Tuning a minibinder against a Bacteroidaceae immunoglobulin-like domain-containing protein

Target sequence: MRAITFYLFSLSILLMGCTEKTAKDTKNIADADTTVICSSESVLAGFYNLGTTTQMKVIQGHYTPDSKLIFAVVLNPQHFRLSYGYDWTLEKWEKNKWIRPKMKVTEFVYSDELIGPISDFLCLQFPIEHYEIALGRYRILTSVDNDREEIKLSAEFEIK

Starting minibinder, 66 residues: MIPIYRFDDPGPVQYSALLTDDDGHSMPVVFEYLDESDDDEDAQLARVERLVERAYRRWLRRLAER

Here is the predicted structure of the unmutated complex.
Amino acid sequence: MRAITFYLFSLSILLMGCTEKTAKDTKNIADADTTVICSSESVLAGFYNLGTTTQMKVIQGHYTPDSKLIFAVVLNPQHFRLSYGYDWTLEKWEKNKWIRPKMKVTEFVYSDELIGPISDFLCLQFPIEHYEIALGRYRILTSVDNDREEIKLSAEFEIK
Amino acid sequence: MIPIYRFDDPGPVQYSALLTDDDGHSMPVVFEYLDESDDDEDAQLARVERLVERAYRRWLRRLAER
Repeated sequence: MRAITFYLFSLSILLMGCTEKTAKDTKNIADADTTVICSSESVLAGFYNLGTTTQMKVIQGHYTPDSKLIFAVVLNPQHFRLSYGYDWTLEKWEKNKWIRPKMKVTEFVYSDELIGPISDFLCLQFPIEHYEIALGRYRILTSVDNDREEIKLSAEFEIK
Repeated sequence: MIPIYRFDDPGPVQYSALLTDDDGHSMPVVFEYLDESDDDEDAQLARVERLVERAYRRWLRRLAER
């Protein structure tokens, strides 16, 4: 099997990304590199109370001012086919209200949108590197489309 | 009314449209279908038509804010 299947192994790598680096459930075009944390089913099991409605949660991790991405999961207990783009905003909790941090110089960017699979969850990646980030409490605001309506989603996280 | 184009060669199925406003501004949008197994072409197009309409409204709102 292992020696004779070089050809099939190569084809499998191409089709599946047989390493864990090529995520299968989600591919987030806005970020070139990874859904590795989300595609690990065992890692997500600890967050995996689907509840009854579409919700978003930031995946636990070590997020610092040098972090480039925030990883989030959208829980999909009603098994909608969800569509999503990267129309999102970042807010920081300061002085008893949510404010928007300053963005670094960022221009108008063309939006690629994804029509996702029907699955228990989706992985999203939010490139916070486009913002000036300090220590503190933050939230991400975005939306997904479930074929009939736009669902607004939010999730909090900390930069430590 | 907004023309939508479908591409599937090679790679995932994609739909594109060009959003235009009354002042001549334009923006291309692309929707990539990650899993087609449950939607035939008619269902795909119907969904993409709704998504194009949402993208258009978001884009117009952003233009008004600048």

The target was an immunoglobulin-like domain-containing protein from Bacteroidaceae, possibly a single domain of it. All structures and outcomes here were computed with a structural model, so they are plausible predictions that no experiment has checked.

The site centred on a target strand running from Ser111 to Ile115. The binder's third strand paired with it through backbone hydrogen bonds, and the loop that followed met the target's Arg81. The binder's helix laid Leu51 against the target's Ile115 and presented arginines to acidic target residues, including Asp145 and Asp147. Each mutant was made from the best design so far, called the working design, and compared with it.

(1) E32T gave a better predicted binder and became the working design. Like the glutamate before it, this third-strand threonine formed backbone hydrogen bonds with the target's Glu113 and Ile115 and rested against Leu114. The binder shifted, bringing its Arg47 against the target's Asp147. Threonine favors extended strands, so it may have steadied the pairing, and shedding a negative charge may have suited this acidic surface.

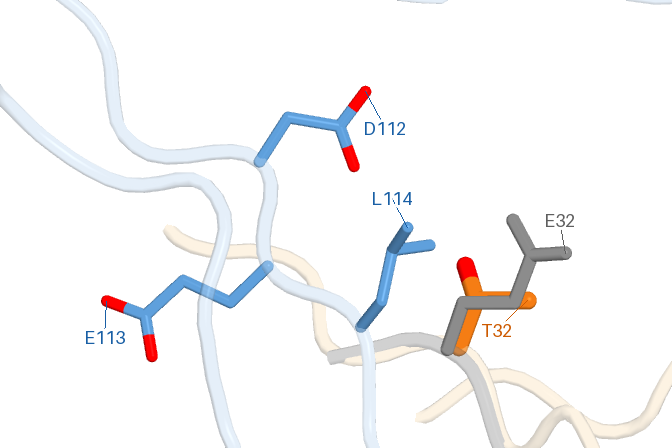
E32T beside the target's Asp112, Glu113 and Leu114, with the old side chain gray, the new one orange and target residues blue. Here and below, any dashes link polar atoms that lie close in one sampled model; the discussion ignores those that don't recur across predictions.

(2) V29I made little predicted difference and was not kept. Valine, in the third strand, had sat against the target's Ser111. The larger isoleucine only grazed that serine in a shifted pose, so the extra carbon added no evident contact.

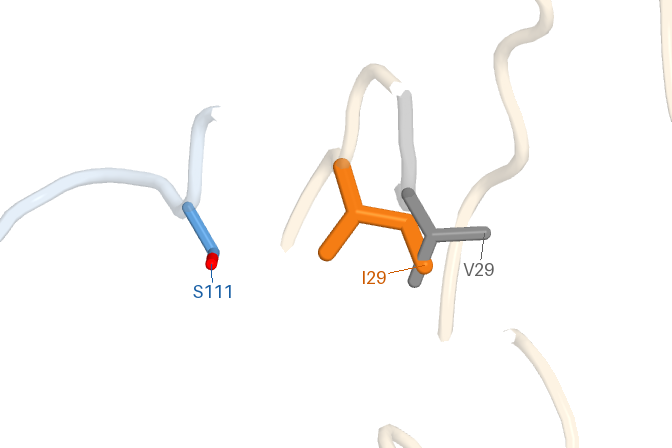
V29I next to the target's Ser111.

(3) P28V with Y33V had a negative predicted effect. In the binder's third strand, Pro28 had brushed the target's Tyr110 and Ser111, while Tyr33 had leaned on Ile115. The mutant could not be placed reliably on the target, and this pair alone could not show which substitution was responsible.

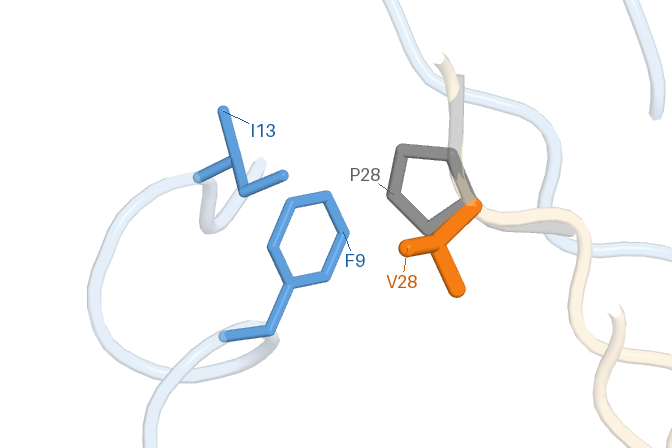
P28V overlaid on the earlier pose, with the target's Phe9 and Ile13.

(4) Y33I with R50N made a far poorer predicted binder, with no dependable pose. The pair removed both the ring that lay on the target's Ile115 and the helix charge that formed a salt bridge with its Asp147. Either loss, or both, could have mattered.

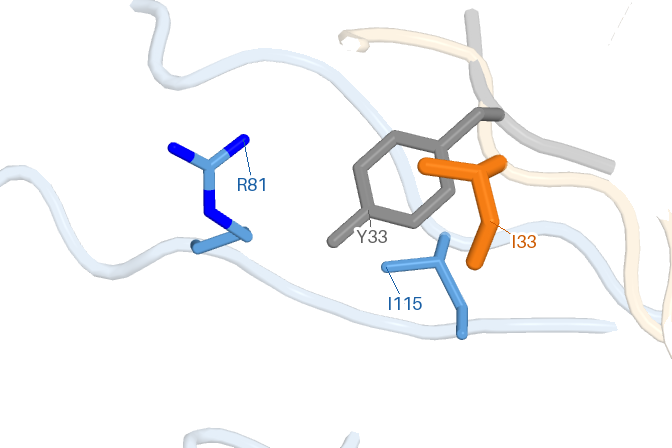
Y33I near the target's Arg81 and Ile115.

(5) P28V alone was predicted to be harmful. The proline's faint contact with the target's Tyr110 and Ser111 hardly explained this, and the mutant's placement was uncertain. Proline restricts the backbone, so it may have helped shape the pairing strand.

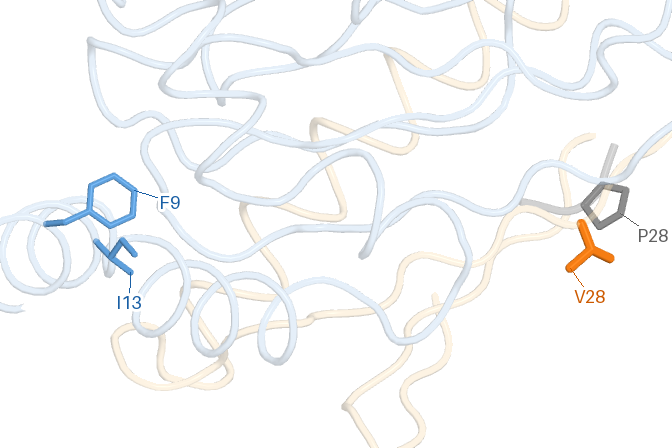
P28V with the target's Phe9 and Ile13.

(6) The predicted effect of R50L was negative. Leucine could not replace the salt bridge between this helix arginine and the target's Asp147, and no convincing pose emerged. As a lone substitution, it suggested that the charge pair was worth keeping.

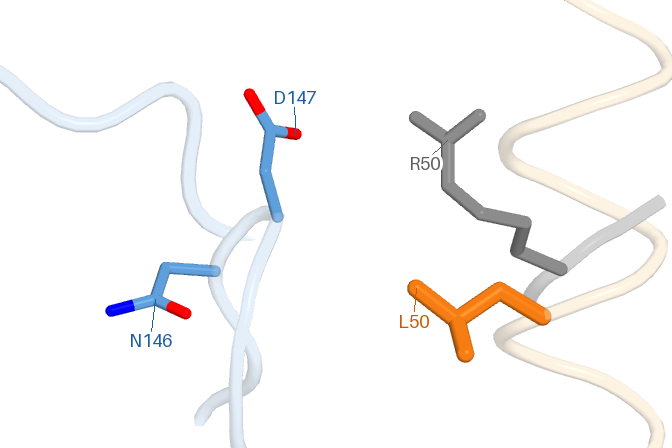
R50L beside the target's Asn146 and Asp147.

(7) Combining P28V with R47K produced a poorer predicted binder that could not be positioned with confidence. The helix's Arg47 had lain against the target's Arg81 and Ile115 and formed a salt bridge with Asp147. Lysine kept the charge but lacked arginine's flat, hydrogen-bonding head. Since P28V was unfavorable by itself, the lysine's part remained unknown.

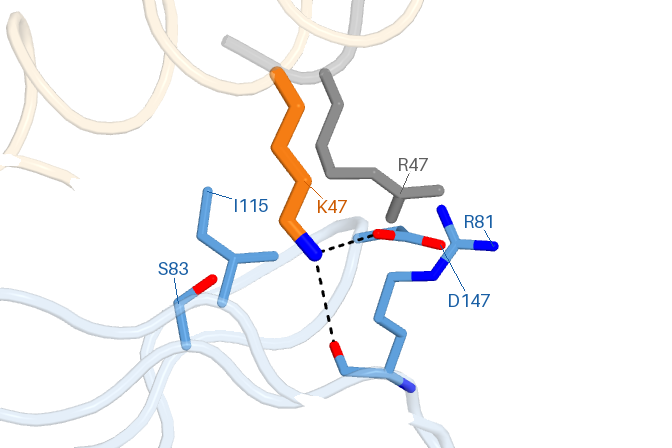
R47K among the target's Arg81, Ser83, Ile115 and Asp147.

(8) Y33R with R58W was predicted to be very harmful. One substitution put a charge where a ring had covered the target's hydrophobic Ile115. The other put a bulky, neutral ring where a helix arginine had paired with the target's Glu113 and Glu150. Both looked like chemical mismatches, though there was no reliable pose to confirm either.

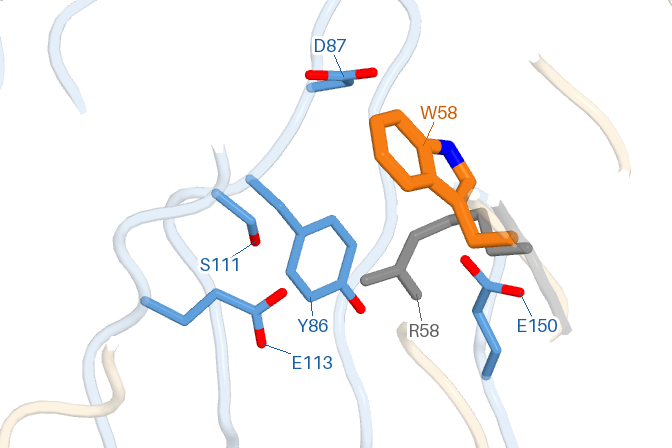
R58W overlaid on the earlier pose, with the target's Tyr86, Asp87, Glu113 and Glu150.

(9) R47A with L51I had a strongly negative predicted effect. Alanine could not supply Arg47's salt bridge to the target's Asp147. Leu51 had nestled against the target's Ser83, Ile115 and Asp145, and isoleucine, which branches nearer the backbone, may have suited that spot or the helix less well. The pose was unresolved, and the two effects could not be separated.

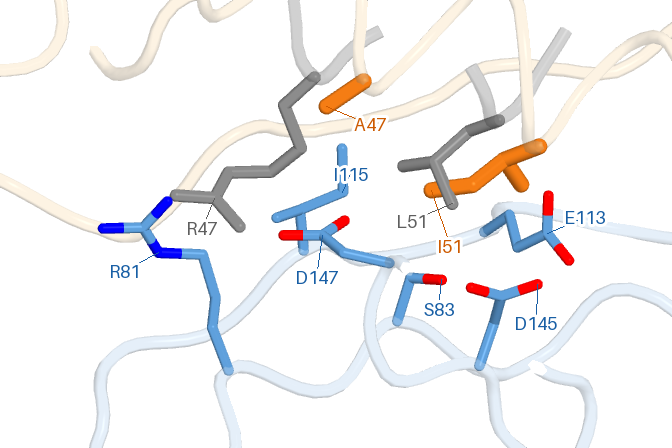
L51I and R47A with the target's Arg81, Ser83, Ile115, Asp145 and Asp147.

(10) Y33L yielded a poorer predicted binder, without a trustworthy pose. Leucine is hydrophobic, yet it did not stand in for the tyrosine on the target's Ile115. This hinted that the shape of an aromatic ring, or its preference for strands, mattered here.

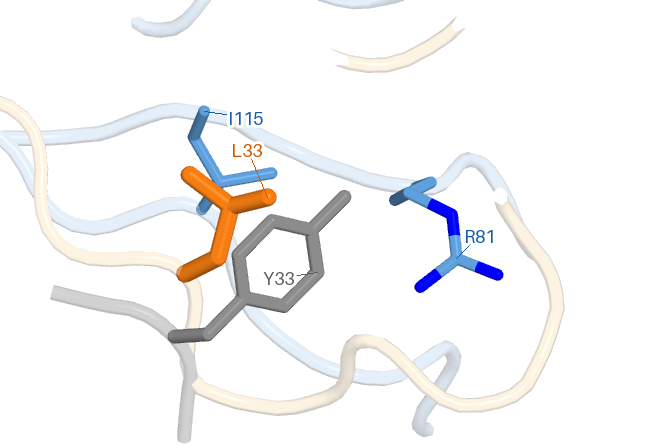
Y33L near the target's Arg81 and Ile115.

(11) F7W with R54H was predicted to be harmful and left the pose in doubt. Phe7, in the binder's first strand, had only skimmed the target's Tyr7. The helix's Arg54 had done much more, forming a salt bridge with the target's Asp145 and hydrogen bonds to the backbone of Asp147 and Arg148. The shorter, mostly neutral histidine was the likelier cause, but it was not tested alone.

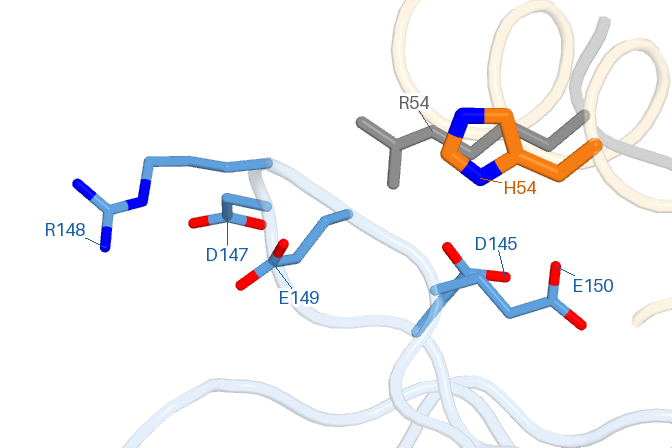
R54H beside the target's Asp145, Asp147, Arg148 and Glu150.

(12) D39L made a far better predicted binder and joined E32T in the working design. The loop aspartate had formed a salt bridge with the target's Arg81, whereas leucine packed against that residue. As the pose shifted, the binder's Arg47 stopped leaning on Arg81 and gained hydrogen bonds to the target backbone at Arg81 and Asp145, plus a salt bridge with Asp145. The binder's Leu34 lost its packing on Ile115. Arginine offers a hydrocarbon stem as well as a charge, and the benefit may have come from nonpolar contact there, from the resettled Arg47, or from both.

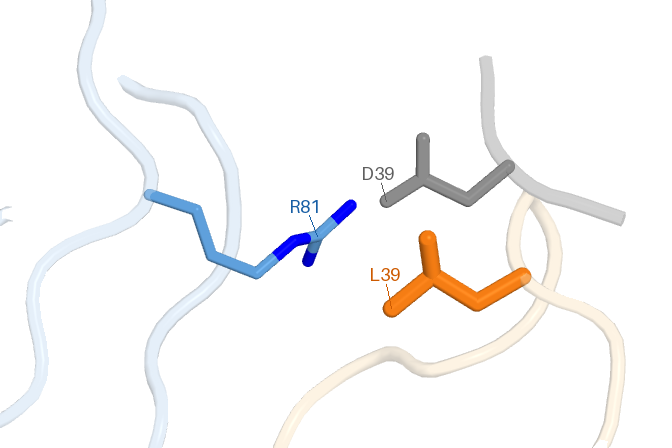
D39L next to the target's Arg81.

(13) For L34F, the predicted effect was strongly negative. This loop leucine had fitted against the target's Leu114, Gly116 and Pro117. Phenylalanine kept the backbone hydrogen bond to Ile115 and still touched Leu114 and Pro117, but it lost Gly116 and the binder moved. The ring was probably too bulky to sit as closely.

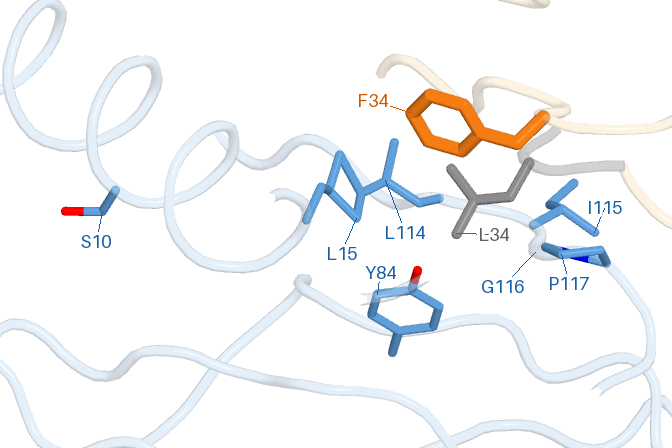
L34F with the target's Leu114, Ile115, Gly116 and Pro117.

(14) V30T with Y33F was predicted to be harmless but no improvement, so neither was carried forward. Thr30 retained the backbone pairing with the target's Glu113, extended it to Ser111 and hydrogen-bonded to Asp112, without net benefit in the shifted pose. Phe33 still lay on the target's Ile115, suggesting that the tyrosine's ring mattered more than its hydroxyl.

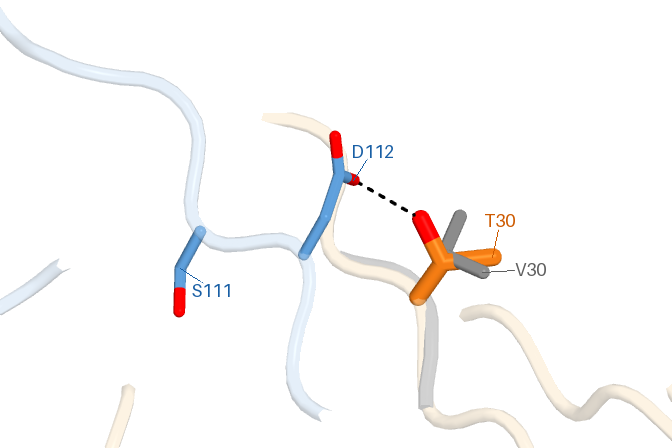
V30T beside the target's Ser111 and Asp112.

(15) Q14A gave a poorer predicted binder. Neither glutamine nor alanine at this second-strand position made lasting contact with the target. The pose changed, but the contacts did not explain the result.

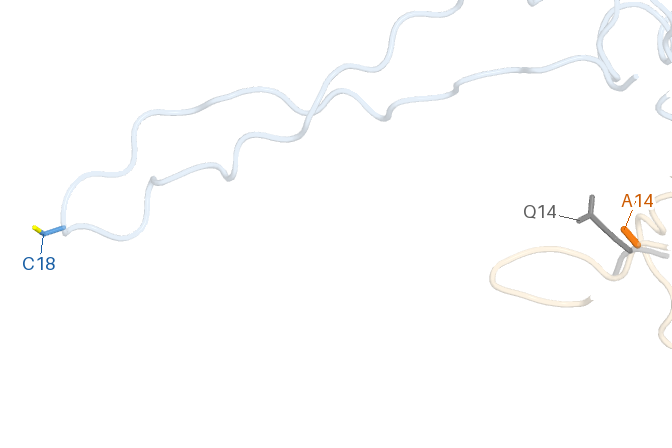
Q14A with the target's Cys18.

(16) P12D was predicted to be very harmful. The loop proline had no stable target contact, while aspartate formed a salt bridge with the target's Lys21. In the altered pose, the binder's Arg54 and Arg58 also gained packing on the target's Glu150 and Asp87, respectively. These additions did not account for the decline, which may instead have reflected the loss of a loop-stiffening proline.

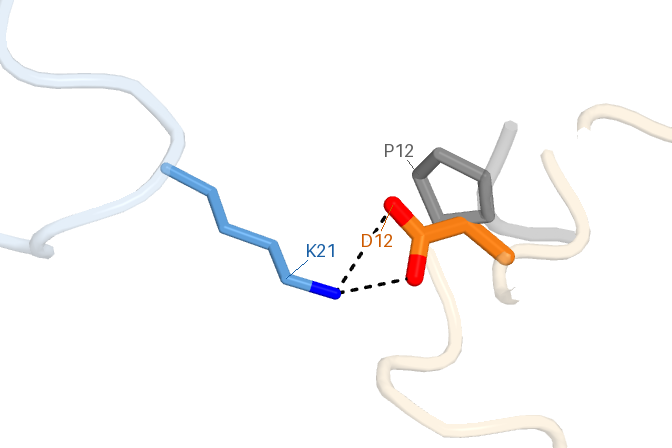
P12D near the target's Lys21, with the old binder overlaid on the new pose.

(17) L39K had a large negative predicted effect, and no credible pose was found. It replaced the leucine resting on the target's Arg81 with a positive charge, which probably repelled the arginine. Of the residues tried here, nonpolar leucine fared best, ahead of both charged options.

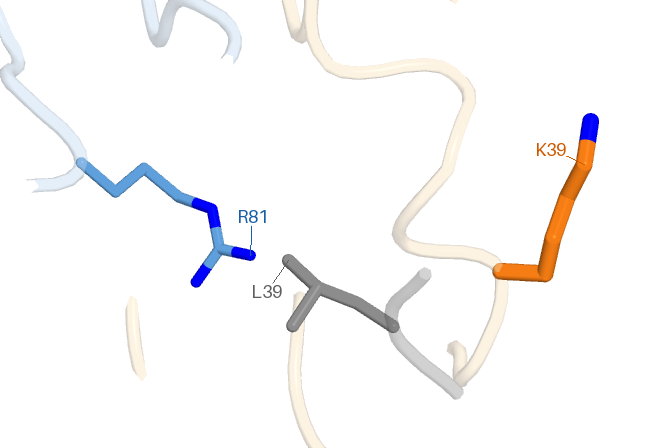
L39K next to the target's Arg81.

(18) Together, V29I and V30T were predicted to be helpful, and both entered the working design. Val29 had by now no steady hold on the target, but isoleucine reached its Ser111 as the pose adjusted. Thr30 preserved the backbone pairing with the target's Glu113. Each substitution had appeared earlier in a neutral mutant, so the gain may have depended on their combination or on the surrounding sequence.

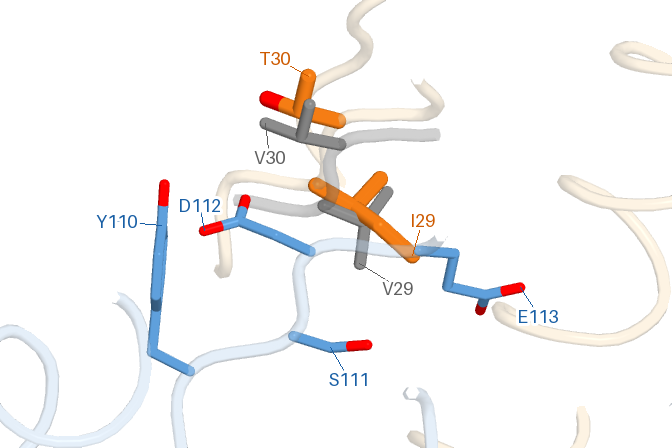
V30T and V29I along the target's Tyr110, Ser111, Asp112 and Glu113.

(19) I29S with L34V left predicted binding about the same, and the working design stood. Serine made only glancing contact with the target's Ser111, while valine kept leucine's backbone bond to Ile115 and its fit against Gly116 and Pro117. The binder's Met27 newly settled on the target's Val109, Tyr110 and Ser111, perhaps making up for the missing isoleucine.

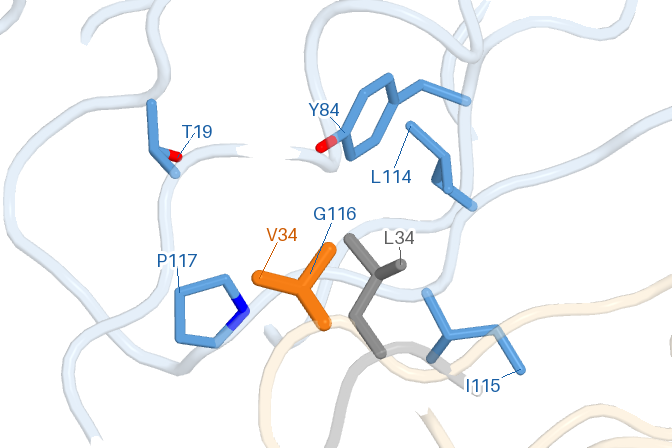
L34V with the target's Leu114, Ile115, Gly116 and Pro117.

The best design carried V29I, V30T, E32T and D39L. It was a far better predicted binder than the start, with a confidently modelled interface.

Final sequence: MIPIYRFDDPGPVQYSALLTDDDGHSMPITFTYLDESDLDEDAQLARVERLVERAYRRWLRRLAER

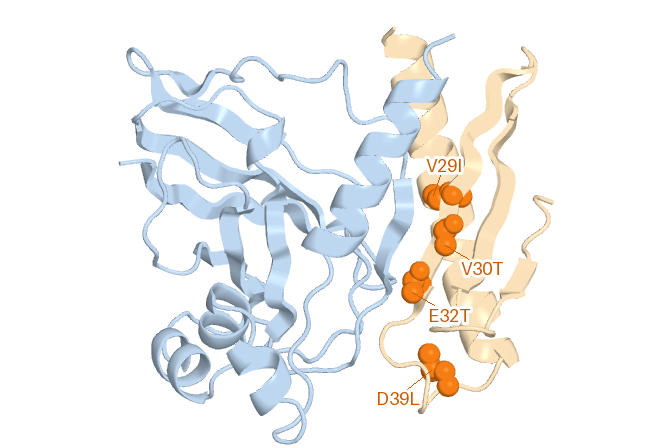
The whole final complex, with the target pale blue, the binder pale orange and side chains that differ from the start as orange spheres.

Against this target, the predictions favored a binder whose positions 30, 32 and 34 paired backbone to backbone with the target's Glu113 and Ile115. Threonine suited position 32, and isoleucine at 29 with threonine at 30 helped as a pair. Position 33 appeared to need an aromatic ring over the target's Ile115, and position 34 a modest aliphatic side chain against Gly116 and Pro117. The largest predicted gain came from leucine at 39, against the target's Arg81.

On the helix, the favored design kept Leu51 on the target's Ile115, with arginines at 47, 50, 54 and 58 facing Asp145, Asp147 and Glu113, although only Arg50 was tested alone. The predictions argued against stripping those charges, placing lysine at 39 or phenylalanine at 34, and replacing the binder's Pro12, Gln14 or Pro28, which seemed to matter despite having little contact with the target.